A miniprotein binder for a Bacillales phosphoglycerate mutase

An arginine on a strand stood out at this site on phosphoglycerate mutase from Bacillales, where the other residues lay in helices and loops. The binder was a 63-residue miniprotein. Nothing here was measured: every structure and outcome is a computed prediction.

Target sequence: METIMYLIRHGETDWNSSRRIQGHSDVALNERGLRQAELVGARLKQEILHAVYSSDLCRAHVTAEHIAKHFGYGISTHITLRERCYGRLEGLTYEEIRDRFSQEDEETHGIETFDAMQQRAVTALTEIASQHPGQTIVVVSHGGLINSFLHYVTGGLQGTGITKIENTGINLFRFADQRWEVLQVNNTDHLEA

Starting binder sequence: MDKRFKKFEKKAEKIAKEKKKIDEKSLKKLFKFIYKAQMDFEEIEFFLYGIFDEKEVKKILNL

Modelled complex:
């Protein structure tokens, strides 16, 4: 029996609009992000959903709340669904990072490796999906994590460095026979008037 | 992907030199960092907006 997974990027934050690196920093949705969360929730209330998951970071969790409220479900939060850890770069703009480059090796900034992030994404999402045979679930996470998973599922044809995942963009996956298949990438129809 | 990324870097180097945005060594260091860290597209945009204006970033990234 297969699992259908909606994998959704959180709504917009002020750090998205001000071009600051967020990573593990607990930045809240801005007004536009809250509206996006309402719209994706309205889009999904027409579906039959069996569970809602999110990272524990508030931008993902609050986005998930706007979805889960239509179903009366609680939200299962997982630290393993967090965005890529950017260490000392979190909260900085390029100008602020550039000053650090002139004084320090950029590799020492404590950035989680792509491989480590991808491995935790694949592990977490596979463990979650394995609990829902014959069911449809929602997972709200972050752009970097979602793209690393797309990279894994597509053998690098989509995802990191290639695919733009918009805030509340919907990505649809199937898990069956211990294998993942991508069905849809970055659907934003709910954001159109 | 490597070919598309090298095209981005080449365009960025040309614009930076013509408009004296940043020294060549610093720009090469940035692109080396972005590539080695396997940064996502949004972070690449963020880094470029720190150097280039919106019109220049769109030209560099073919947007």
């Amino acid at each position: 029996m297969e699992t259908i997974m909606y994998l959704i990027r959180h709504g917009e934050t002020d750090w998205n609009s001000s071009r600051r690196i967020q990573g593990h920093s607990d930045v809240a949705l801005n007004e536009r992000g809250l509206r996006q969360a309402e719209l994706v929730g309205a889009r999904l209330k027409q579906e039959i959903l069996h569970a809602v998951y999110s990272s524990d970071l508030c931008r993902a969790h609050v986005t998930a709340e706007h979805i889960a409220k239509h179903f009366g479900y609680g939200i299962s939060t997982h630290i393993t669904l967090r965005e890529r850890c950017y260490g000392r770069l979190e909260g900085l703009t390029y100008e602020e990072i550039r000053d650090r480059f002139s004084q320090e090796d950029e590799e020492t900034h404590g950035i989680e490796t792509f491989d480590a992030m991808q491995q935790r994404a694949v592990t977490a999402l596979t463990e979650i999906a394995s609990q829902h045979p014959g069911q449809t679930i929602v997972v709200v996470s972050h752009g970097g994590l979602i793209n690393s998973f797309l990279h894994y599922v597509t053998g690098g044809l989509q995802g990191t460095g290639i695919t733009k995942i918009e805030n509340t963009g919907i990505n649809l996956f199937r898990f069956a026979d211990q294998r993942w298949e991508v069905l849809q990438v970055n659907n934003t129809d709910h954001l159109e008037a | 992907m490597d070919k598309r990324f090298k095209k981005f870097e080449k365009k960025a180097e040309k614009i930076a030199k013509e408009k004296k945005k940043i020294d060549e060594k610093s720009l090469k260091k940035l692109f080396k960092f972005i590539y080695k860290a396997q940064m996502d597209f949004e972070e690449i945009e963020f880094f470029l907006y720190g150097i280039f204006d919106e019109k220049e970033v769109k030209k560099i990234l073919n947007l």

That arginine, target R9, formed a salt bridge with binder E42. Each design below changed the binder and was compared with the working design, the best so far, which at first was the starting sequence.

1. For the design with R4H, L30M, E42Y and Y49F, predicted binding fell sharply. Binder R4 had contacted target G161 and I162, L30 target Y94 and F101, and Y49 target R19. A tyrosine could not replace the charge pairing of E42 with target R9, but no reliable complex emerged, and blame could not be divided among the changes.

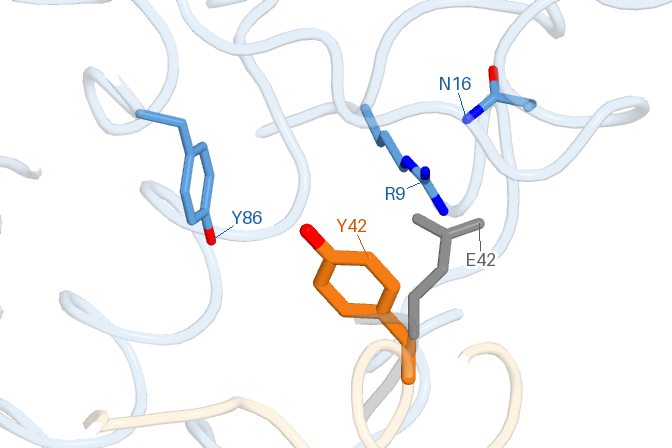
E42Y laid onto the earlier pose near target R9, N16 and Y86, with the old side chain gray, the new one orange and target residues blue. Dashes in these pictures mark polar contacts in a single prediction; the text counts only contacts that most of the models share.

2. The model suggested that F33T with E43R left binding about the same. The small threonine kept contact with target F101 but lost L89 and I111, while the arginine lay against target Y86 as the glutamate had. New hydrogen bonds from binder R4 to the target backbone may have offset those lost by binder D40. Neither change was kept.

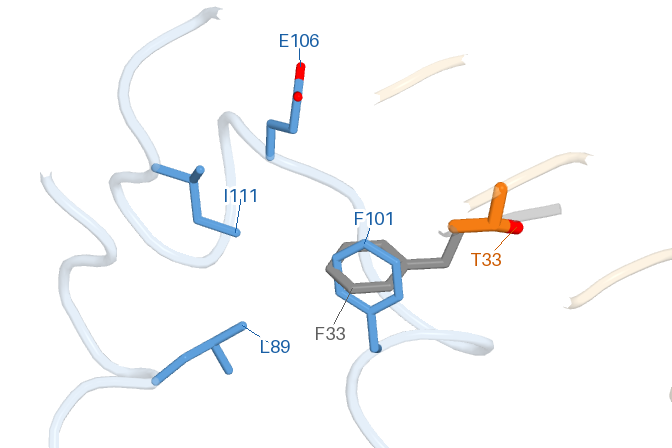
F33T with target L89, F101, E106 and I111.

3. Q38S with E43D hurt predicted binding. Binder Q38, in a loop, had rested on target F114 and made a backbone hydrogen bond to target R84, while E43 had lain against target Y86. Both replacements were shorter and perhaps fell short of these rings, though the model gave no dependable pose to check.

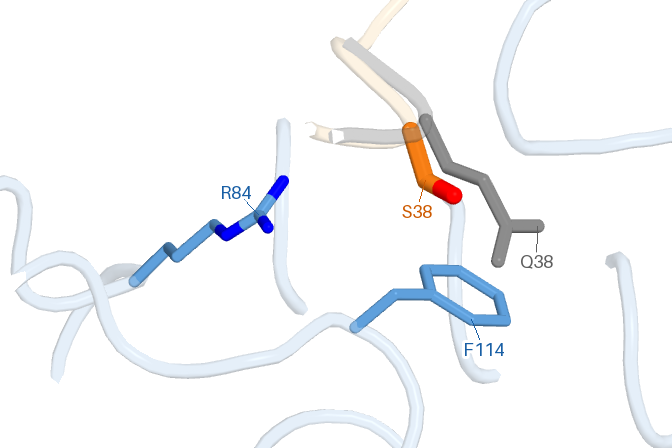
Q38S with target R84 and F114.

4. With L30F, Q38G, Y49E and N62K, computed binding dropped steeply, and the binder's placement became uncertain. Glycine removed the side chain that had met target F114 and may have loosened the loop. The changes at 30 and 49 also altered residues touching target Y94, F101 and R19, whereas N62 had lacked a steady partner.

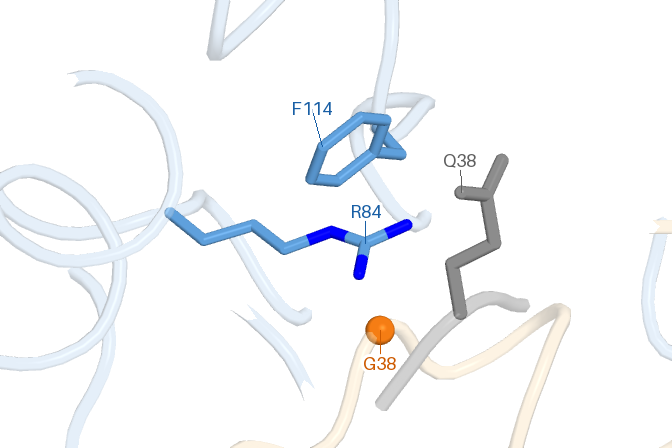
Q38G with target R84 and F114.

5. The modeled complex indicated that E43Q tightened binding, and it became the working design. In helix 3, the glutamate had leaned on target Y86; the glutamine only grazed Y86 and I21. Nearby, binder D40 gained contact with target G144, and F41 with target I162 and T163, although F33 lost some contacts. Removing a charge may have let the helix settle better.

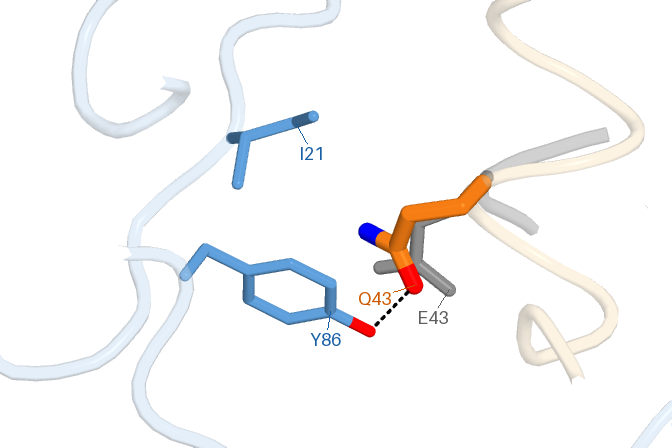
E43Q with target I21 and Y86.

6. Q38L with G50Y greatly harmed predicted binding, leaving no trustworthy pose. Branched, nonpolar leucine replaced the glutamine beside target R84 and F114. Binder G50 had skirted target Y94, E95 and R98, where a tyrosine may have lacked room. Either change could have been responsible.

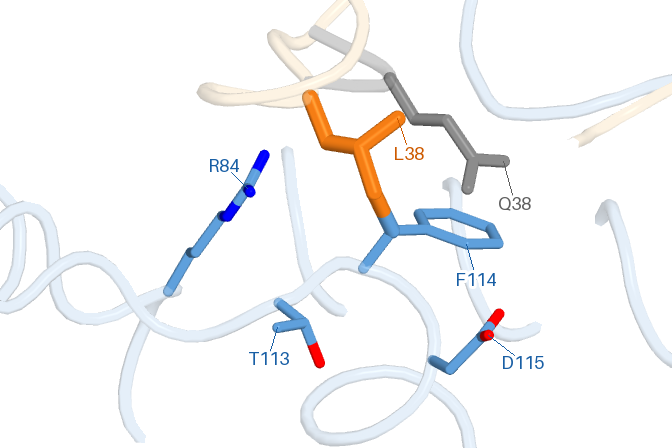
Q38L with target R84, T113, F114 and D115.

7. For E45D with I51Y, expected binding weakened greatly. Binder E45 had formed a salt bridge with target K164, and I51 had touched target Y94. Aspartate kept the charge with less reach, and tyrosine added bulk, but without a credible complex both explanations remained conjecture.

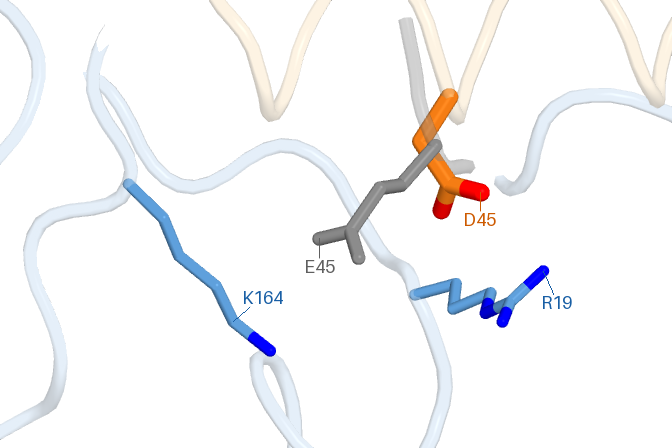
E45D with target R19 and K164.

8. The model suggested that M1D with E45R loosened binding. Position 1 had no steady partner before or after. At 45, the salt bridge gave way to a positive charge close to target K164, and binder F41 lost contact with target T163 and K164. Repulsion was the likely cause.

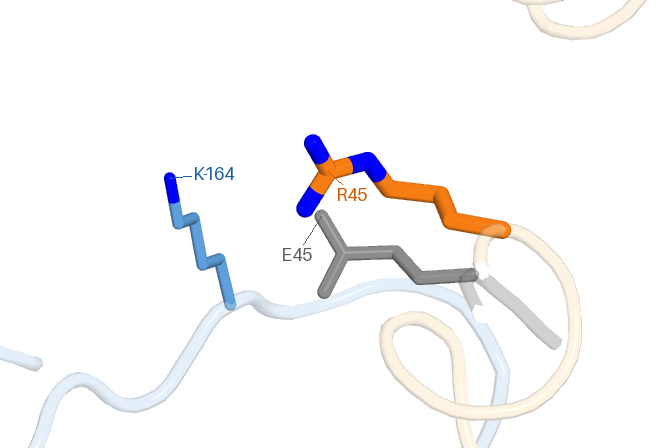
E45R with target K164.

9. R4Y alone badly hurt predicted binding. The arginine, in helix 1, had hydrogen-bonded to the backbone of target L157 and lain against I162. The variant could not be placed reliably, which suggested that this working design relied on the long, flexible hydrogen-bond donor.

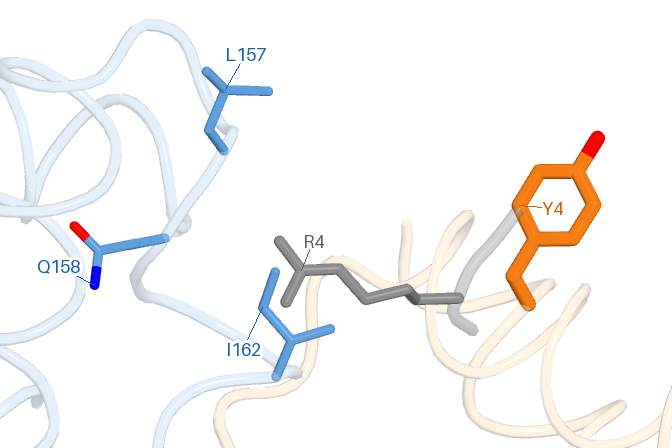
R4Y laid onto the earlier pose near target L157, Q158 and I162.

10. With D40E and F46M, computed binding held roughly steady. The longer acid kept the hydrogen bond to target N147 and also reached T160. Methionine stayed against target R19 and traded R20 for Y94. Binder F41 and I44 lost contacts, perhaps canceling the gains, and the working design stood.

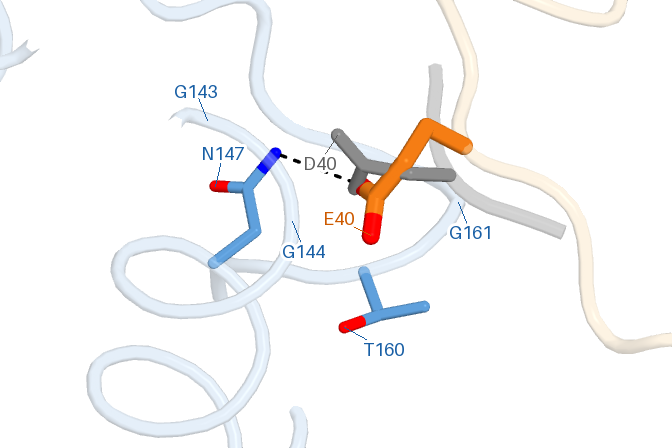
D40E with target G143, G144, N147, T160 and G161.

11. The modeled complex indicated that E42K with F46Q weakened binding. The charge reversal at 42 removed the salt bridge to target R9 and a hydrogen bond to N16; the lysine lay by target K164 instead, and the binder shifted. Glutamine gained hydrogen bonds to target R19, apparently too little compensation.

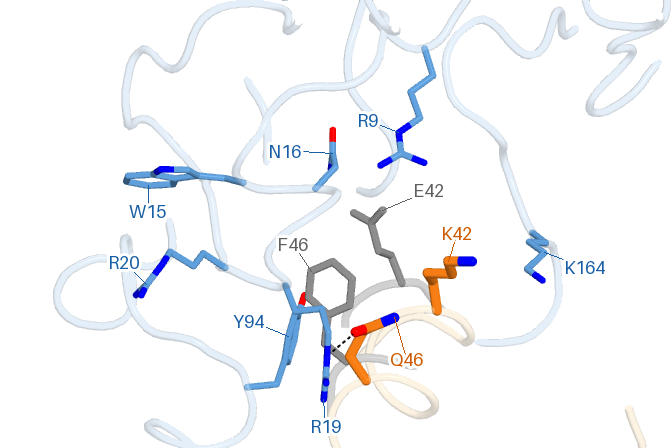
F46Q and E42K with target R9, W15, N16, R19, R20, Y94 and K164.

12. K36F reduced predicted binding. Although binder K36 had paired with target E107 at the start, neither it nor the phenylalanine had a steady partner here. Binder D40 lost contact with target G144, and I44 with target G161, but the local contacts did not explain why.

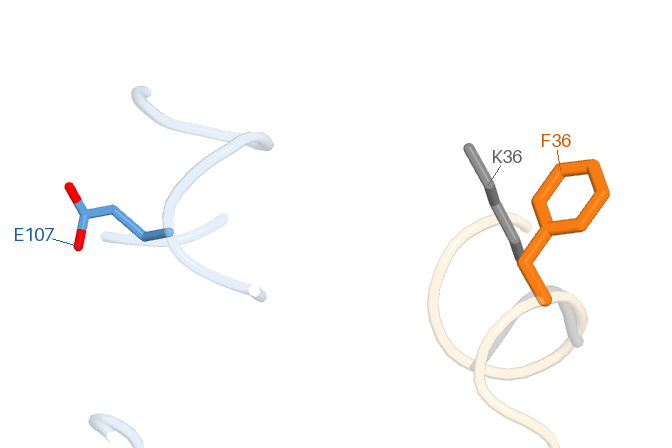
K36F with target E107.

13. For Q38K with F46N, predicted binding grew, and both changes entered the working design. Lysine preserved the backbone bond to target R84 and the contact with F114, probably because it too has a long, unbranched stem. Asparagine stayed by target R19 and exchanged R20 for Y94, while binder L30 and I51 reached target R98. Neither change could be credited separately.

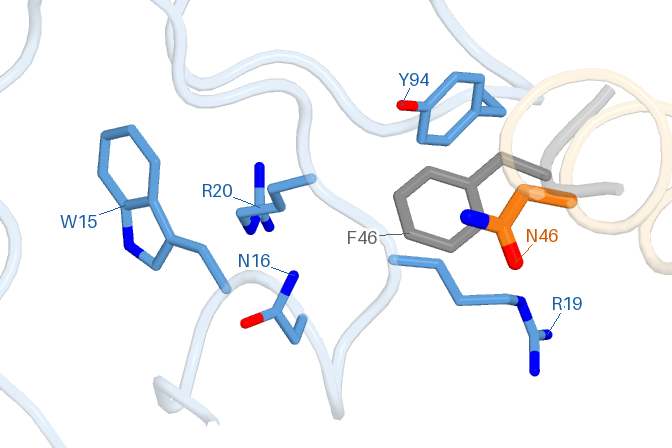
F46N with target W15, N16, R19, R20 and Y94.

14. The model suggested that F8Y with F41L tightened binding, and the pair was carried forward. In helix 1, F8 had only brushed target G161; tyrosine, with its added hydroxyl, hydrogen-bonded to that residue's backbone, and binder F5 also made contact there. Leucine still covered target G161, I162 and T163, so this stretch seemed not to need a ring at 41.

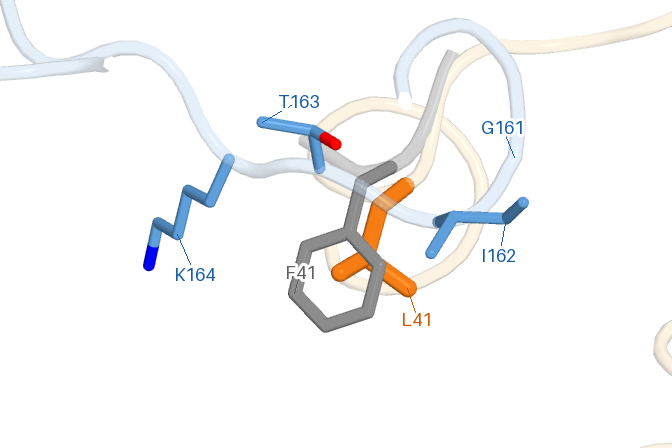
F41L with target G161, I162, T163 and K164.

15. Y35R, A37L, F47L and Y49R together helped predicted binding and gave the next working design. Position 35 had no steady partner either way. L37 kept alanine's backbone bond to target R84 and added contacts with T108 and I111, while L47 retained target Y94 and I97 and added R98. R49 stayed against target R19 despite their like charges and made a backbone hydrogen bond to target R98. Binder S26 and K29 reached target S102, though K38 lost its bond to target R84. Broader contact plausibly explained the joint gain.

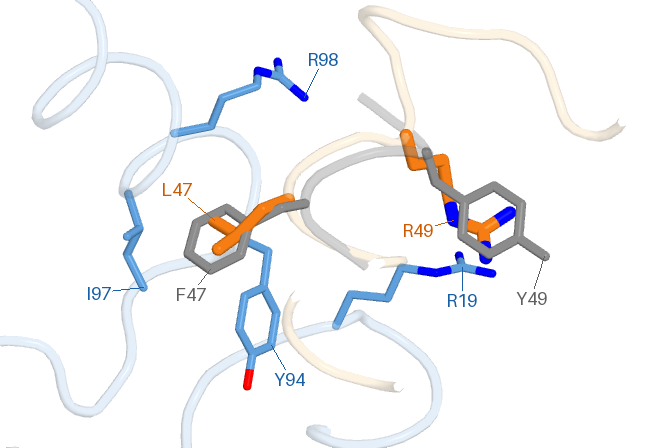
F47L and Y49R with target R19, Y94, I97 and R98.

16. With R4Y and N46F, expected binding stayed about level, and neither was kept. Tyrosine touched target I162, by now the arginine's only partner. Phenylalanine lay against target R19 and Y94 but lacked the hydrogen bond N46 now made to R19. R4Y may have been tolerated here, unlike in design 9, because binder Y8 also held that target loop.

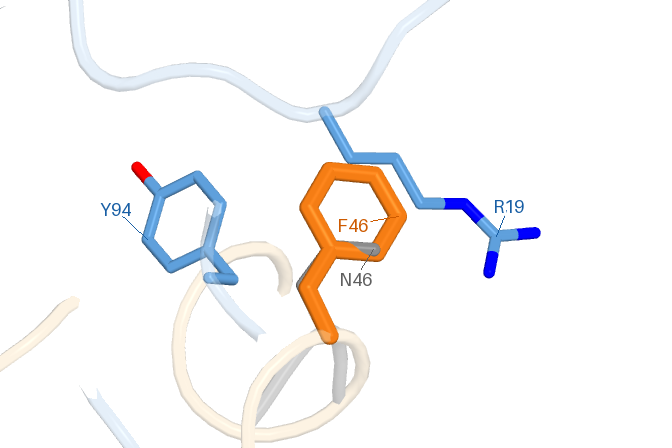
N46F with target R19 and Y94.

17. The model suggested that F33M with L37I loosened binding greatly, and it offered no secure pose. In helix 2, F33 had met target L89, I97 and F101, and L37 target T108 and I111. Since an earlier design had tolerated threonine at 33, isoleucine's branching near the backbone was a suspect, though untested alone.

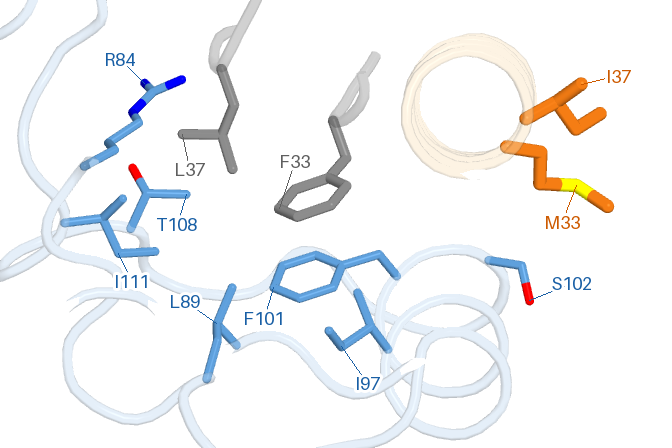
L37I and F33M laid onto the earlier pose near target R84, L89, I97, F101, S102, T108 and I111.

Design 15 was the best overall, with a confidently modeled interface and far better predicted binding than the start. It carried F8Y, Y35R, A37L, Q38K, F41L, E43Q, F46N, F47L and Y49R.

Final binder sequence: MDKRFKKYEKKAEKIAKEKKKIDEKSLKKLFKFIRKLKMDLEQIENLLRGIFDEKEVKKILNL

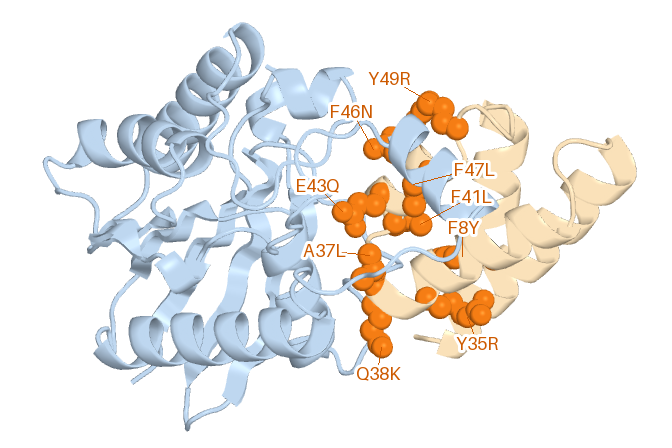
The whole final complex, with the target pale blue, the binder pale orange and side chains that differ from the start as orange spheres.

The predictions favored a binder with acids at 42 and 45, facing target R9 and K164, and either acid at 40, beside target N147. Neutral glutamine at 43, ultimately hydrogen-bonded to target Y86 and Y94, was the only improvement traced to a single change. Nonpolar side chains at binder 30, 33, 37 and 47 covered the target surface from L89 and Y94 to I111. Binder L41 and Y8 held the target loop around G161, and long, polar glutamine or lysine suited 38, against target F114. Position 46 accepted varied side chains.

The predictions disfavored positive charges at 42 or 45, phenylalanine at 36, and tyrosine at 4 while the arginine there still bonded to the target backbone. Serine, glycine or leucine at 38, tyrosine at 50 or 51, and F33M with L37I also warranted caution, although each was tried only in combination.